# Antibody Fv designs against a DUF3107 domain-containing protein

The target was a DUF3107 domain-containing protein from Varibaculum.

Target sequence: MNISLGLKGVAKTLELEVAMDADQIKATLQAALDKPEELLSLTNKQGQQVLINPHLIAYCQISETQPQRVGFGIG

Starting Fv, with each chain numbered sequentially: VH: QVQLVQSGAEMKKPGASVKVSCKASGYTFTSDTIHWVRQAPGQGLEWMGWIFPKSGKTNYAQKFQDWVTMTRDTSINTAYMELRLRSDDTAVYYCARSNLLNSPSYFDDWGQGTLVTVSS VL: DIQMTQSPSFLSASVGDRVTITCRASQGINIFLAWYQQKPGKAPKLLIYAANNLHRGVPSRFGGSGSGTEFTLTISSLQPEDFATYYCQQSYDSPITFGPGTKVEIK

Backbone model:
Amino acid sequence: MNISLGLKGVAKTLELEVAMDADQIKATLQAALDKPEELLSLTNKQGQQVLINPHLIAYCQISETQPQRVGFGIG
Amino acid sequence: QVQLVQSGAEMKKPGASVKVSCKASGYTFTSDTIHWVRQAPGQGLEWMGWIFPKSGKTNYAQKFQDWVTMTRDTSINTAYMELRLRSDDTAVYYCARSNLLNSPSYFDDWGQGTLVTVSS
Amino acid sequence: DIQMTQSPSFLSASVGDRVTITCRASQGINIFLAWYQQKPGKAPKLLIYAANNLHRGVPSRFGGSGSGTEFTLTISSLQPEDFATYYCQQSYDSPITFGPGTKVEIK
Repeated sequence: MNISLGLKGVAKTLELEVAMDADQIKATLQAALDKPEELLSLTNKQGQQVLINPHLIAYCQISETQPQRVGFGIG
Repeated sequence: QVQLVQSGAEMKKPGASVKVSCKASGYTFTSDTIHWVRQAPGQGLEWMGWIFPKSGKTNYAQKFQDWVTMTRDTSINTAYMELRLRSDDTAVYYCARSNLLNSPSYFDDWGQGTLVTVSS
Repeated sequence: DIQMTQSPSFLSASVGDRVTITCRASQGINIFLAWYQQKPGKAPKLLIYAANNLHRGVPSRFGGSGSGTEFTLTISSLQPEDFATYYCQQSYDSPITFGPGTKVEIK
């Protein structure tokens, strides 16, 4: 799944492809809001760890990862 | 610190149901997922699904979708797994905690296991 | 479903030996792999998460490596208490799946 995190005071959204379905993402966000003094650590599908201050989370847009469109060679 | 204490061993017949409890302490029960994993005698580990105690939302492995029901009671910090038993469901059933803030779907803490024996 | 395999299925080694266990995934799982230790009659215990991170309280003789489809668990100096079965587990895609296990015996 892809997520776009809106952060308070930050104009650009944080874009992540995560190894979680929509229900896991929702549960993770709820857990972060319930423990806002602890960092939220998300690891994207590229293996990069992203640490987020839950106090700064404004919104999260969840979308399915689109299948990559591959242009076929002309030949 | 974190403890998951499960109910005792059960002996059942095929067609009966079993309800295994998992009482949590040492962390905020509603802030993490509880997963259920079973292990048949002499065999490896098989994931059954998870529940998020805050909402009660569940996600079951397709193999168990029509057979398992996972519930919880947040007033006593306890998760439950109920399974309609078939003859091949003899196993140790574990509950395990996954910390949603650090390691989703890695099982940081496990209950001691509950042996369910199905005999005809 | 992502199938996990382990090799060897069984090994016997002496105290102090370096032991290496291999786990393979049927498709790329990046670093979404954990290792567990299970002693007879006990629940599994998390050793390594995200391929190479040592879980809290785990002795430093344990180490993990790999990414993609091939992963290793290494015990740098085998101790008597390391007699156990070791399982890998992927968390890249649902359903969560485990390897079949590697049983380690002390000579």

All structures and binding effects described here were predicted by models, and none should be taken as an experimental result.

## Step 1: heavy S105L and light N30S

Heavy S105 in CDR-H3 hydrogen-bonded to target Q24, while light N30 in CDR-L1 bonded to the target's K45 backbone and touched Q46. Replacing both was predicted to be advantageous, and this design became the running best. Heavy L105 lay against Q24, and light S30 bonded to the backbones of K45 and G47. A short hydroxyl side chain may suit that turn, although either substitution could explain the gain.

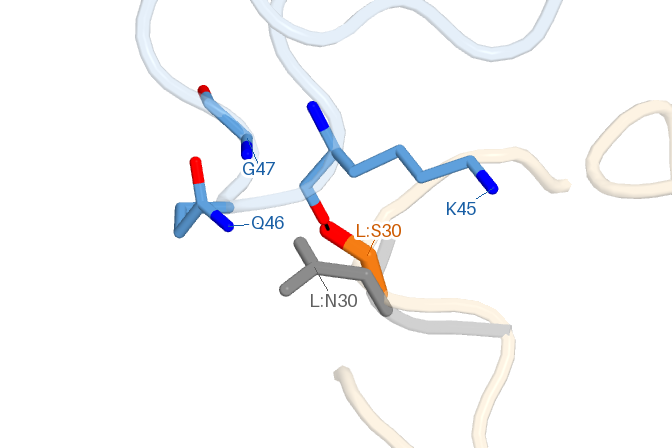
Light N30S beside target K45, Q46 and G47, with the old side chain gray, the new one orange and the target's residues blue. Throughout, dashed lines are the polar contacts of just the one model drawn; the text counts only contacts that most of the models share.

## Step 2: heavy S31W, K57H and L105K

Heavy S31 in CDR-H1 touched target K35, heavy K57 in CDR-H2 formed a salt bridge with target D23, and heavy L105 met target Q24. The variant ranked worse. Heavy W31 reached both D34 and K35, but H57 offered a hydrogen bond in place of the salt bridge and K105 made little contact. Lost packing, including that of light F32 on target K45, may have outweighed the additions.

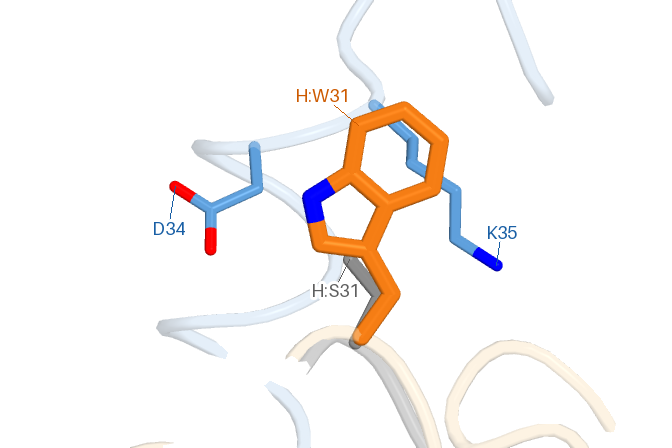
Heavy S31W beside target D34 and K35.

## Step 3: heavy L100I and L101F

In CDR-H3, L100 lay on the target helix at A27, T28 and A31. L101 sat among target A31, A32, K35, E38 and L40, pairing its backbone with S41. The modelled interaction became much weaker. Heavy I100 shifted toward Q24, while F101 lost K35, E38 and the backbone pairing. The altered shapes probably unseated the loop despite remaining hydrophobic.

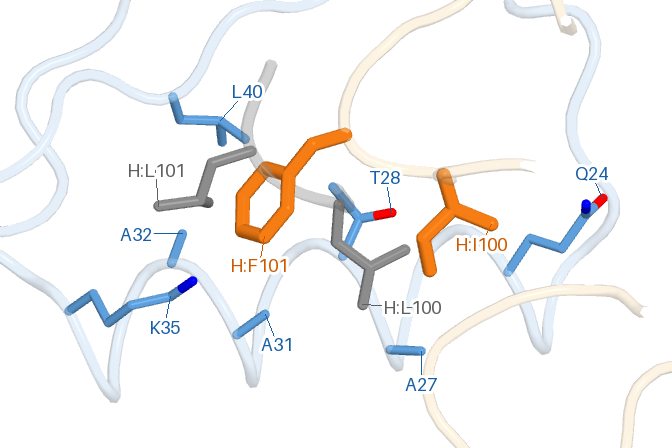
Heavy L100I and L101F among target Q24, A27, T28, A31, A32, K35 and L40.

## Step 4: heavy S31F and L101W, light F32T

Heavy S31 touched target K35, heavy L101 sat between the target's helix and strand, and light F32 in CDR-L1 covered target A19, T43, N44 and K45. The combination was predicted to be severely damaging, and the complex could not be modelled reliably. Crowding by tryptophan and removal of the light-chain ring were plausible causes, but no contacts could be assessed.

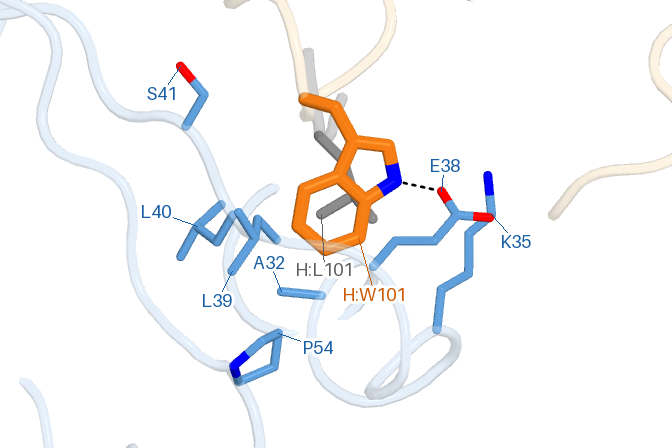
Heavy L101W near target A32, K35, E38, L40 and S41.

## Step 5: heavy F52L and L100D, light I31A

Heavy F52 in CDR-H2 rested on target A27 and Q30, heavy L100 on target A27, T28 and A31, and light I31 on target T43 and G47. These substitutions were computed to be unfavorable. Heavy L52 moved toward D23, heavy D100 and light A31 only grazed the target, and heavy K54 lost its salt bridge to D34. The helix's alanine and threonine methyls were probably poor partners for a carboxylate.

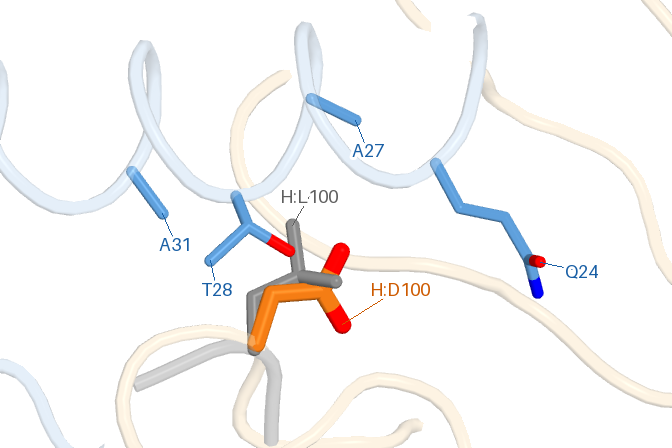
Heavy L100D facing target Q24, A27, T28 and A31.

## Step 6: heavy L101H, light S30E and S91G

Heavy L101 bridged the target's helix and strand, light S30 bonded to the target backbone at K45 and G47, and light S91 in CDR-L3 brushed target A19. The variant ranked far worse, with no dependable binding arrangement. Histidine may have fitted the leucine site poorly, and glutamate lacked serine's hydrogen-bond donor, but both explanations were conjecture.

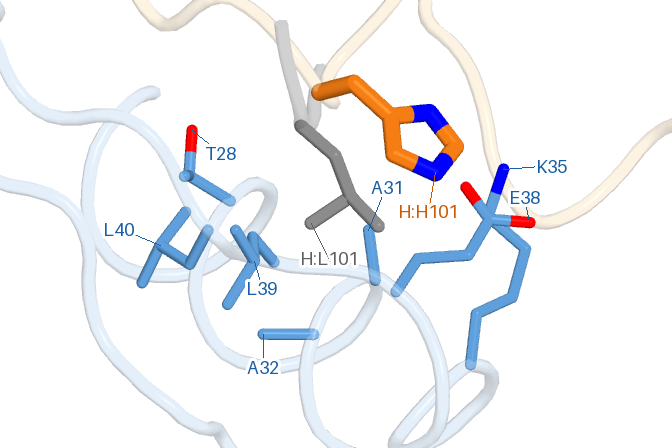
Heavy L101H, laid onto the earlier design's pose, near target A31, A32, K35, E38 and L40.

## Step 7: heavy K57L, S98N and Y106R

Heavy K57 was salt-bridged to target D23, while S98 and Y106 in CDR-H3 had no lasting target contact. The modelled interaction grew stronger, and all three substitutions entered the running best. Heavy L57 still touched D23, and N98 and R106 stayed clear of the target. Heavy S103 gained backbone hydrogen bonds to S41 and T43 and packing on L42, although heavy L101 left L40 and heavy L105 left Q24. The benefit may have come indirectly, through the shape of CDR-H3.

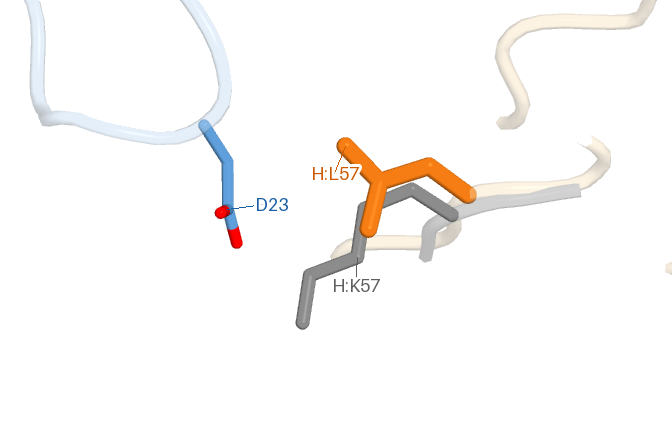
Heavy K57L beside target D23.

## Step 8: heavy L57K and light F32V

Heavy L57 touched target D23, and light F32 spanned target A19, T43, N44 and K45. This pair was expected to hurt binding. Lysine restored the salt bridge, but light V32 kept only a faint touch on A19. The ion pair apparently could not make up for the ring's broad coverage.

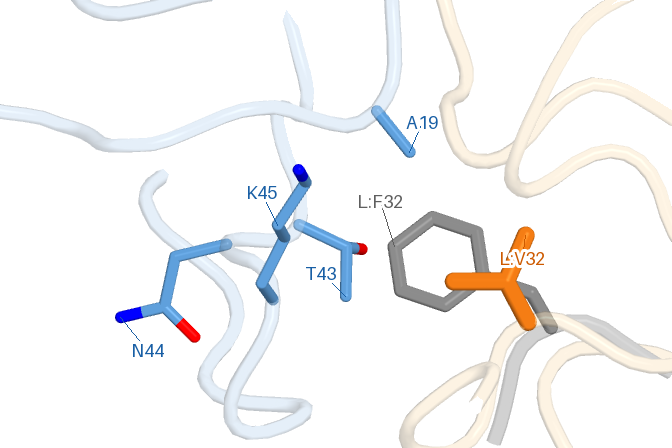
Light F32V facing target A19, T43, N44 and K45.

## Step 9: heavy N59G and L100T

Heavy N59 in CDR-H2 hydrogen-bonded to target D21, and heavy L100 lay on target A27, T28 and A31. The substitutions were predicted to be tolerated, ranking about the same, and were not carried forward. Heavy G59 lost the bond, while T100 retained T28 and A31, perhaps through its methyl group. The D21 bond therefore seemed dispensable.

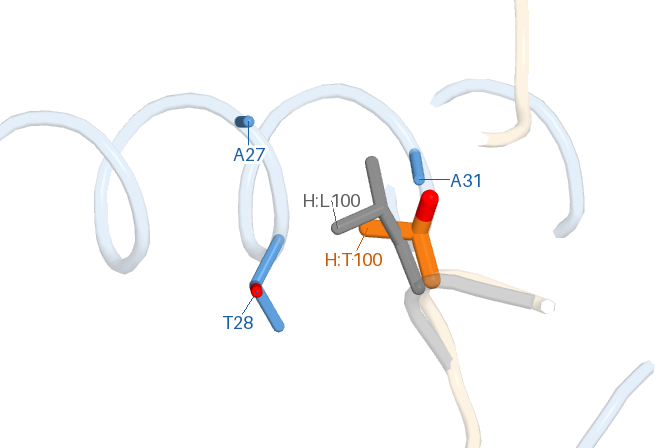
Heavy L100T beside target A27, T28 and A31.

## Step 10: heavy L101Y and N102V, light S30T

Heavy L101 packed on target A31, A32, K35 and E38, heavy N102 skimmed target S41, and light S30 bonded to the target's K45 and G47 backbones. The result was computed to be highly unfavorable. Heavy Y101 nevertheless kept leucine's contacts and added hydrogen bonds to the target backbone, while V102 remained peripheral. Light T30 lost G47, and heavy S31, K54 and S103 lost some packing, but the contacts did not explain so large a drop.

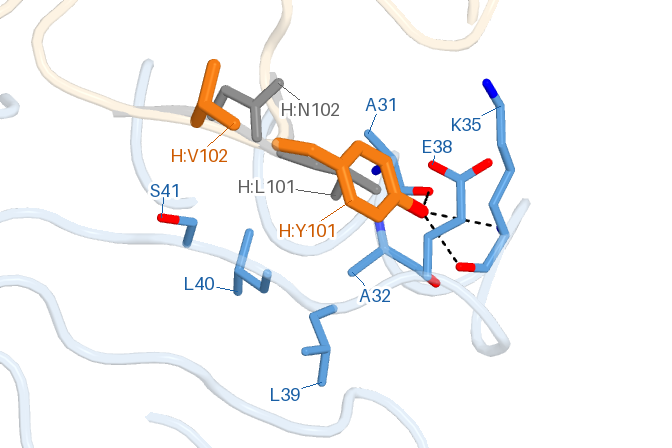
Heavy L101Y and N102V near target A31, A32, K35, E38 and S41.

## Step 11: heavy L101E and S103L, light F32Y

Heavy L101 and S103 held the target strand at S41 to T43, with L101 also against the helix, and light F32 covered target A19 and T43 to K45. The change was expected to hurt binding badly, and no trustworthy complex emerged. A carboxylate among the target's alanines and near E38 could have been costly, though the other substitutions may have contributed.

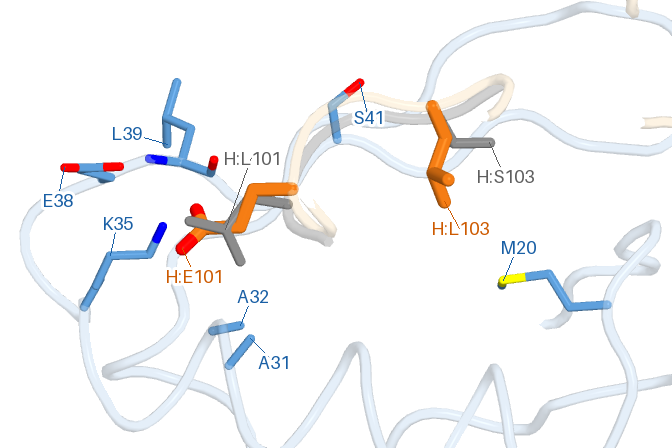
Heavy L101E and S103L near target M20, A31, A32, K35, E38 and S41.

## Step 12: heavy L101N and light Y92G

Heavy L101 packed from target A31 to E38, and light Y92 in CDR-L3 lay against target K45. The variant ranked much worse. Heavy N101 kept the S41 backbone pairing and bonded to K35, but lost leucine's packing, while light G92 left K45. Polar bonds seemed a poor replacement for the lost nonpolar surface.

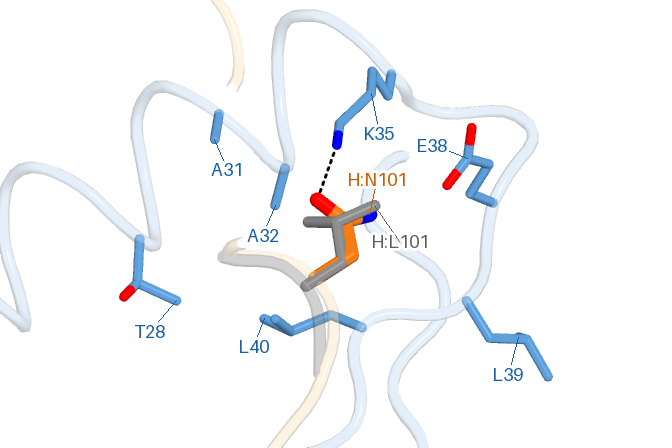
Heavy L101N among target A31, A32, K35, E38 and L40.

## Step 13: heavy S31T and S103Y

Heavy S31 touched target K35, while heavy S103 bonded to target S41 and T43 and rested on L42. The modelled interaction weakened. Heavy Y103 retained the strand contacts and extended to V18, A19 and M20, while T31 moved to A31 and D34 and heavy K54 lost its packing on D34. The larger footprint may have come with strain, which the contacts alone could not show.

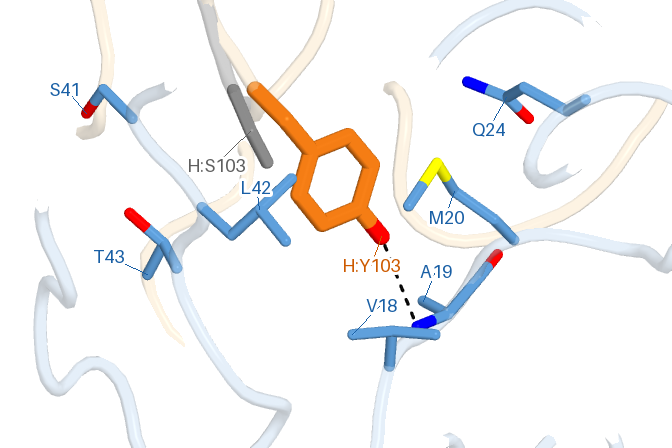
Heavy S103Y beside target V18, A19, M20, S41, L42 and T43.

## Step 14: heavy S31D, light F32L and Y92M

Heavy S31 met target K35, and light F32 and Y92 both touched target K45, with F32 also covering A19, T43 and N44. The set was predicted to be damaging. Heavy D31 gained a salt bridge to K35 but sat near the like charge of D34. Light M92 kept K45, whereas L32 made only glancing contacts, again suggesting that this patch suited a flat ring.

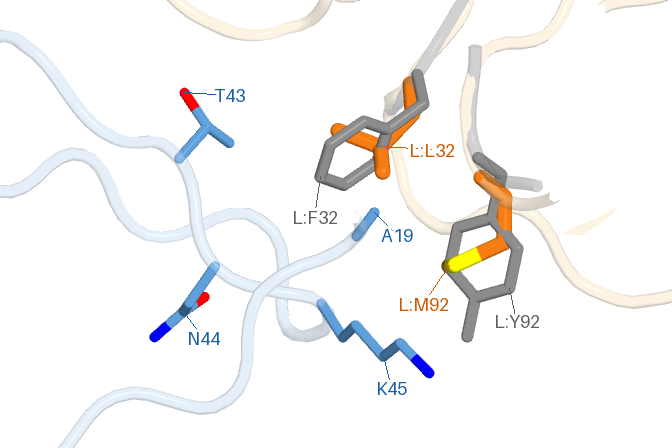
Light F32L and Y92M facing target A19, T43, N44 and K45.

## Step 15: heavy S31Y, N59K and S103L

Heavy S31 touched target K35, N59 bonded to target D21, and S103 lay along target S41 to T43. These substitutions were computed to be strongly unfavorable. Heavy Y31 bonded to the D34 backbone and K59 formed a salt bridge with D21. Heavy L103 reached M20 but lost the S41 pairing and part of the bonding to T43. A loosened hold on the strand may have outweighed the peripheral gains.

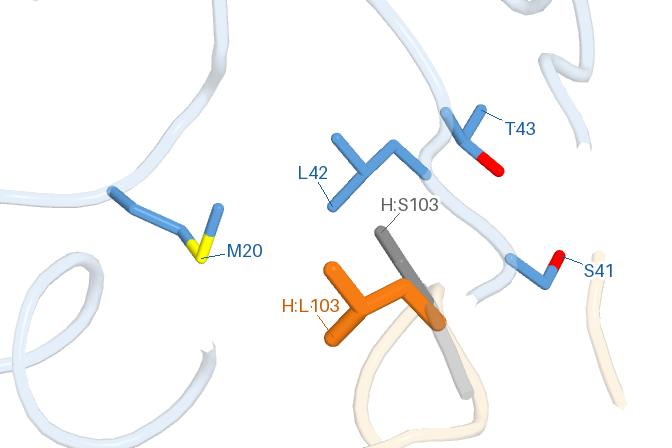
Heavy S103L beside target M20, S41, L42 and T43.

## Step 16: heavy K54R and light S30Q

Heavy K54 in CDR-H2 touched target Q30 and was salt-bridged to D34, while light S30 bonded to the target's K45 and G47 backbones. The pair ranked worse. Heavy R54 preserved lysine's contacts, but light Q30 traded its backbone bonds for packing on K45 and Q46, and light F32 lost K45. The longer light-chain residue was the likelier cause.

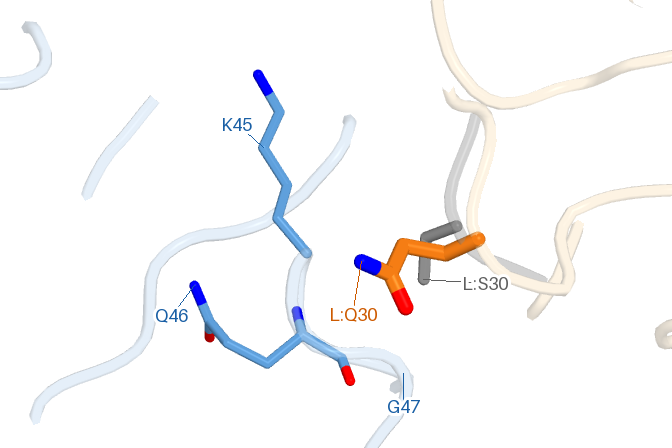
Light S30Q beside target K45, Q46 and G47.

## Step 17: heavy T58H and N102K

Heavy T58 in CDR-H2 only brushed target D23, as heavy N102 did target S41. The substitutions were predicted to be advantageous, and both joined the running best. Neither new residue made substantial contact. Heavy S103, however, exchanged hydrogen bonds from its backbone for additional side-chain bonds to S41 and T43, so a small loop adjustment may have been responsible.

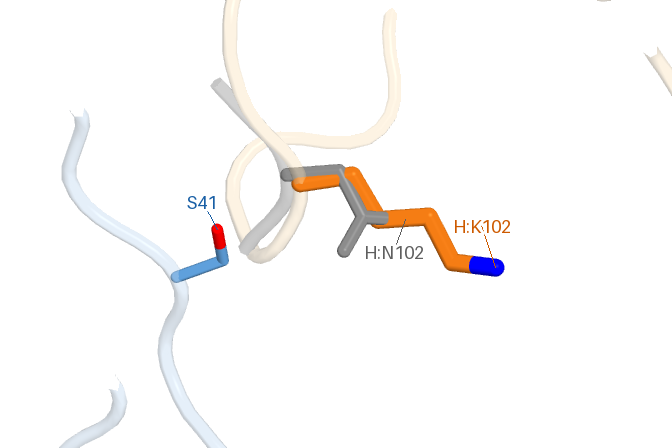
Heavy N102K near target S41.

## The final design

The best design overall came from step 17. It carried heavy K57L, T58H, S98N, N102K, S105L and Y106R, together with light N30S. It ranked far better than the start, and its interface was predicted with confidence.

Final sequence: VH: QVQLVQSGAEMKKPGASVKVSCKASGYTFTSDTIHWVRQAPGQGLEWMGWIFPKSGLHNYAQKFQDWVTMTRDTSINTAYMELRLRSDDTAVYYCARNNLLKSPLRFDDWGQGTLVTVSS VL: DIQMTQSPSFLSASVGDRVTITCRASQGISIFLAWYQQKPGKAPKLLIYAANNLHRGVPSRFGGSGSGTEFTLTISSLQPEDFATYYCQQSYDSPITFGPGTKVEIK

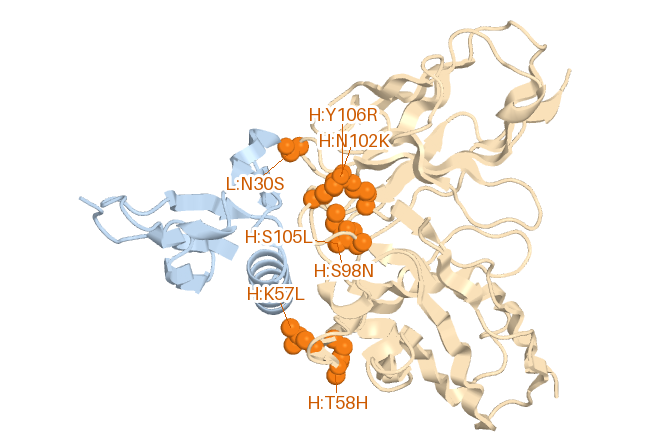
The final complex, with the target pale blue, the binder pale orange and side chains that differ from the start as orange spheres.

## What the predictions favored

The predictions favored leucine at heavy 101, packed against target A31, A32, K35 and E38 with its backbone paired to S41. Every variant with an aromatic, polar or acidic replacement ranked far worse, although each carried other substitutions. Heavy 100 appeared to need some nonpolar surface for the helix: leucine served, threonine was tolerated, and the aspartate variant ranked worse.

Along the target's strand and turn, the models preferred small serines at heavy 103, for S41 to T43, and at light 30, for the K45 and G47 backbones. They also preferred phenylalanine at light 32, across A19 and T43 to K45, with light Y92 against K45. Heavy W50, F52 and K54 completed the interface on the helix, with K54 supplying a positive charge for target D34.

The predictions argued against enlarging those serines or heavy S31, shrinking light F32, or pursuing salt bridges at the expense of packing, though no substitution was tested alone. They favored keeping the central side chains and varying their lightly engaged neighbors, especially in heavy CDR-H2 and CDR-H3.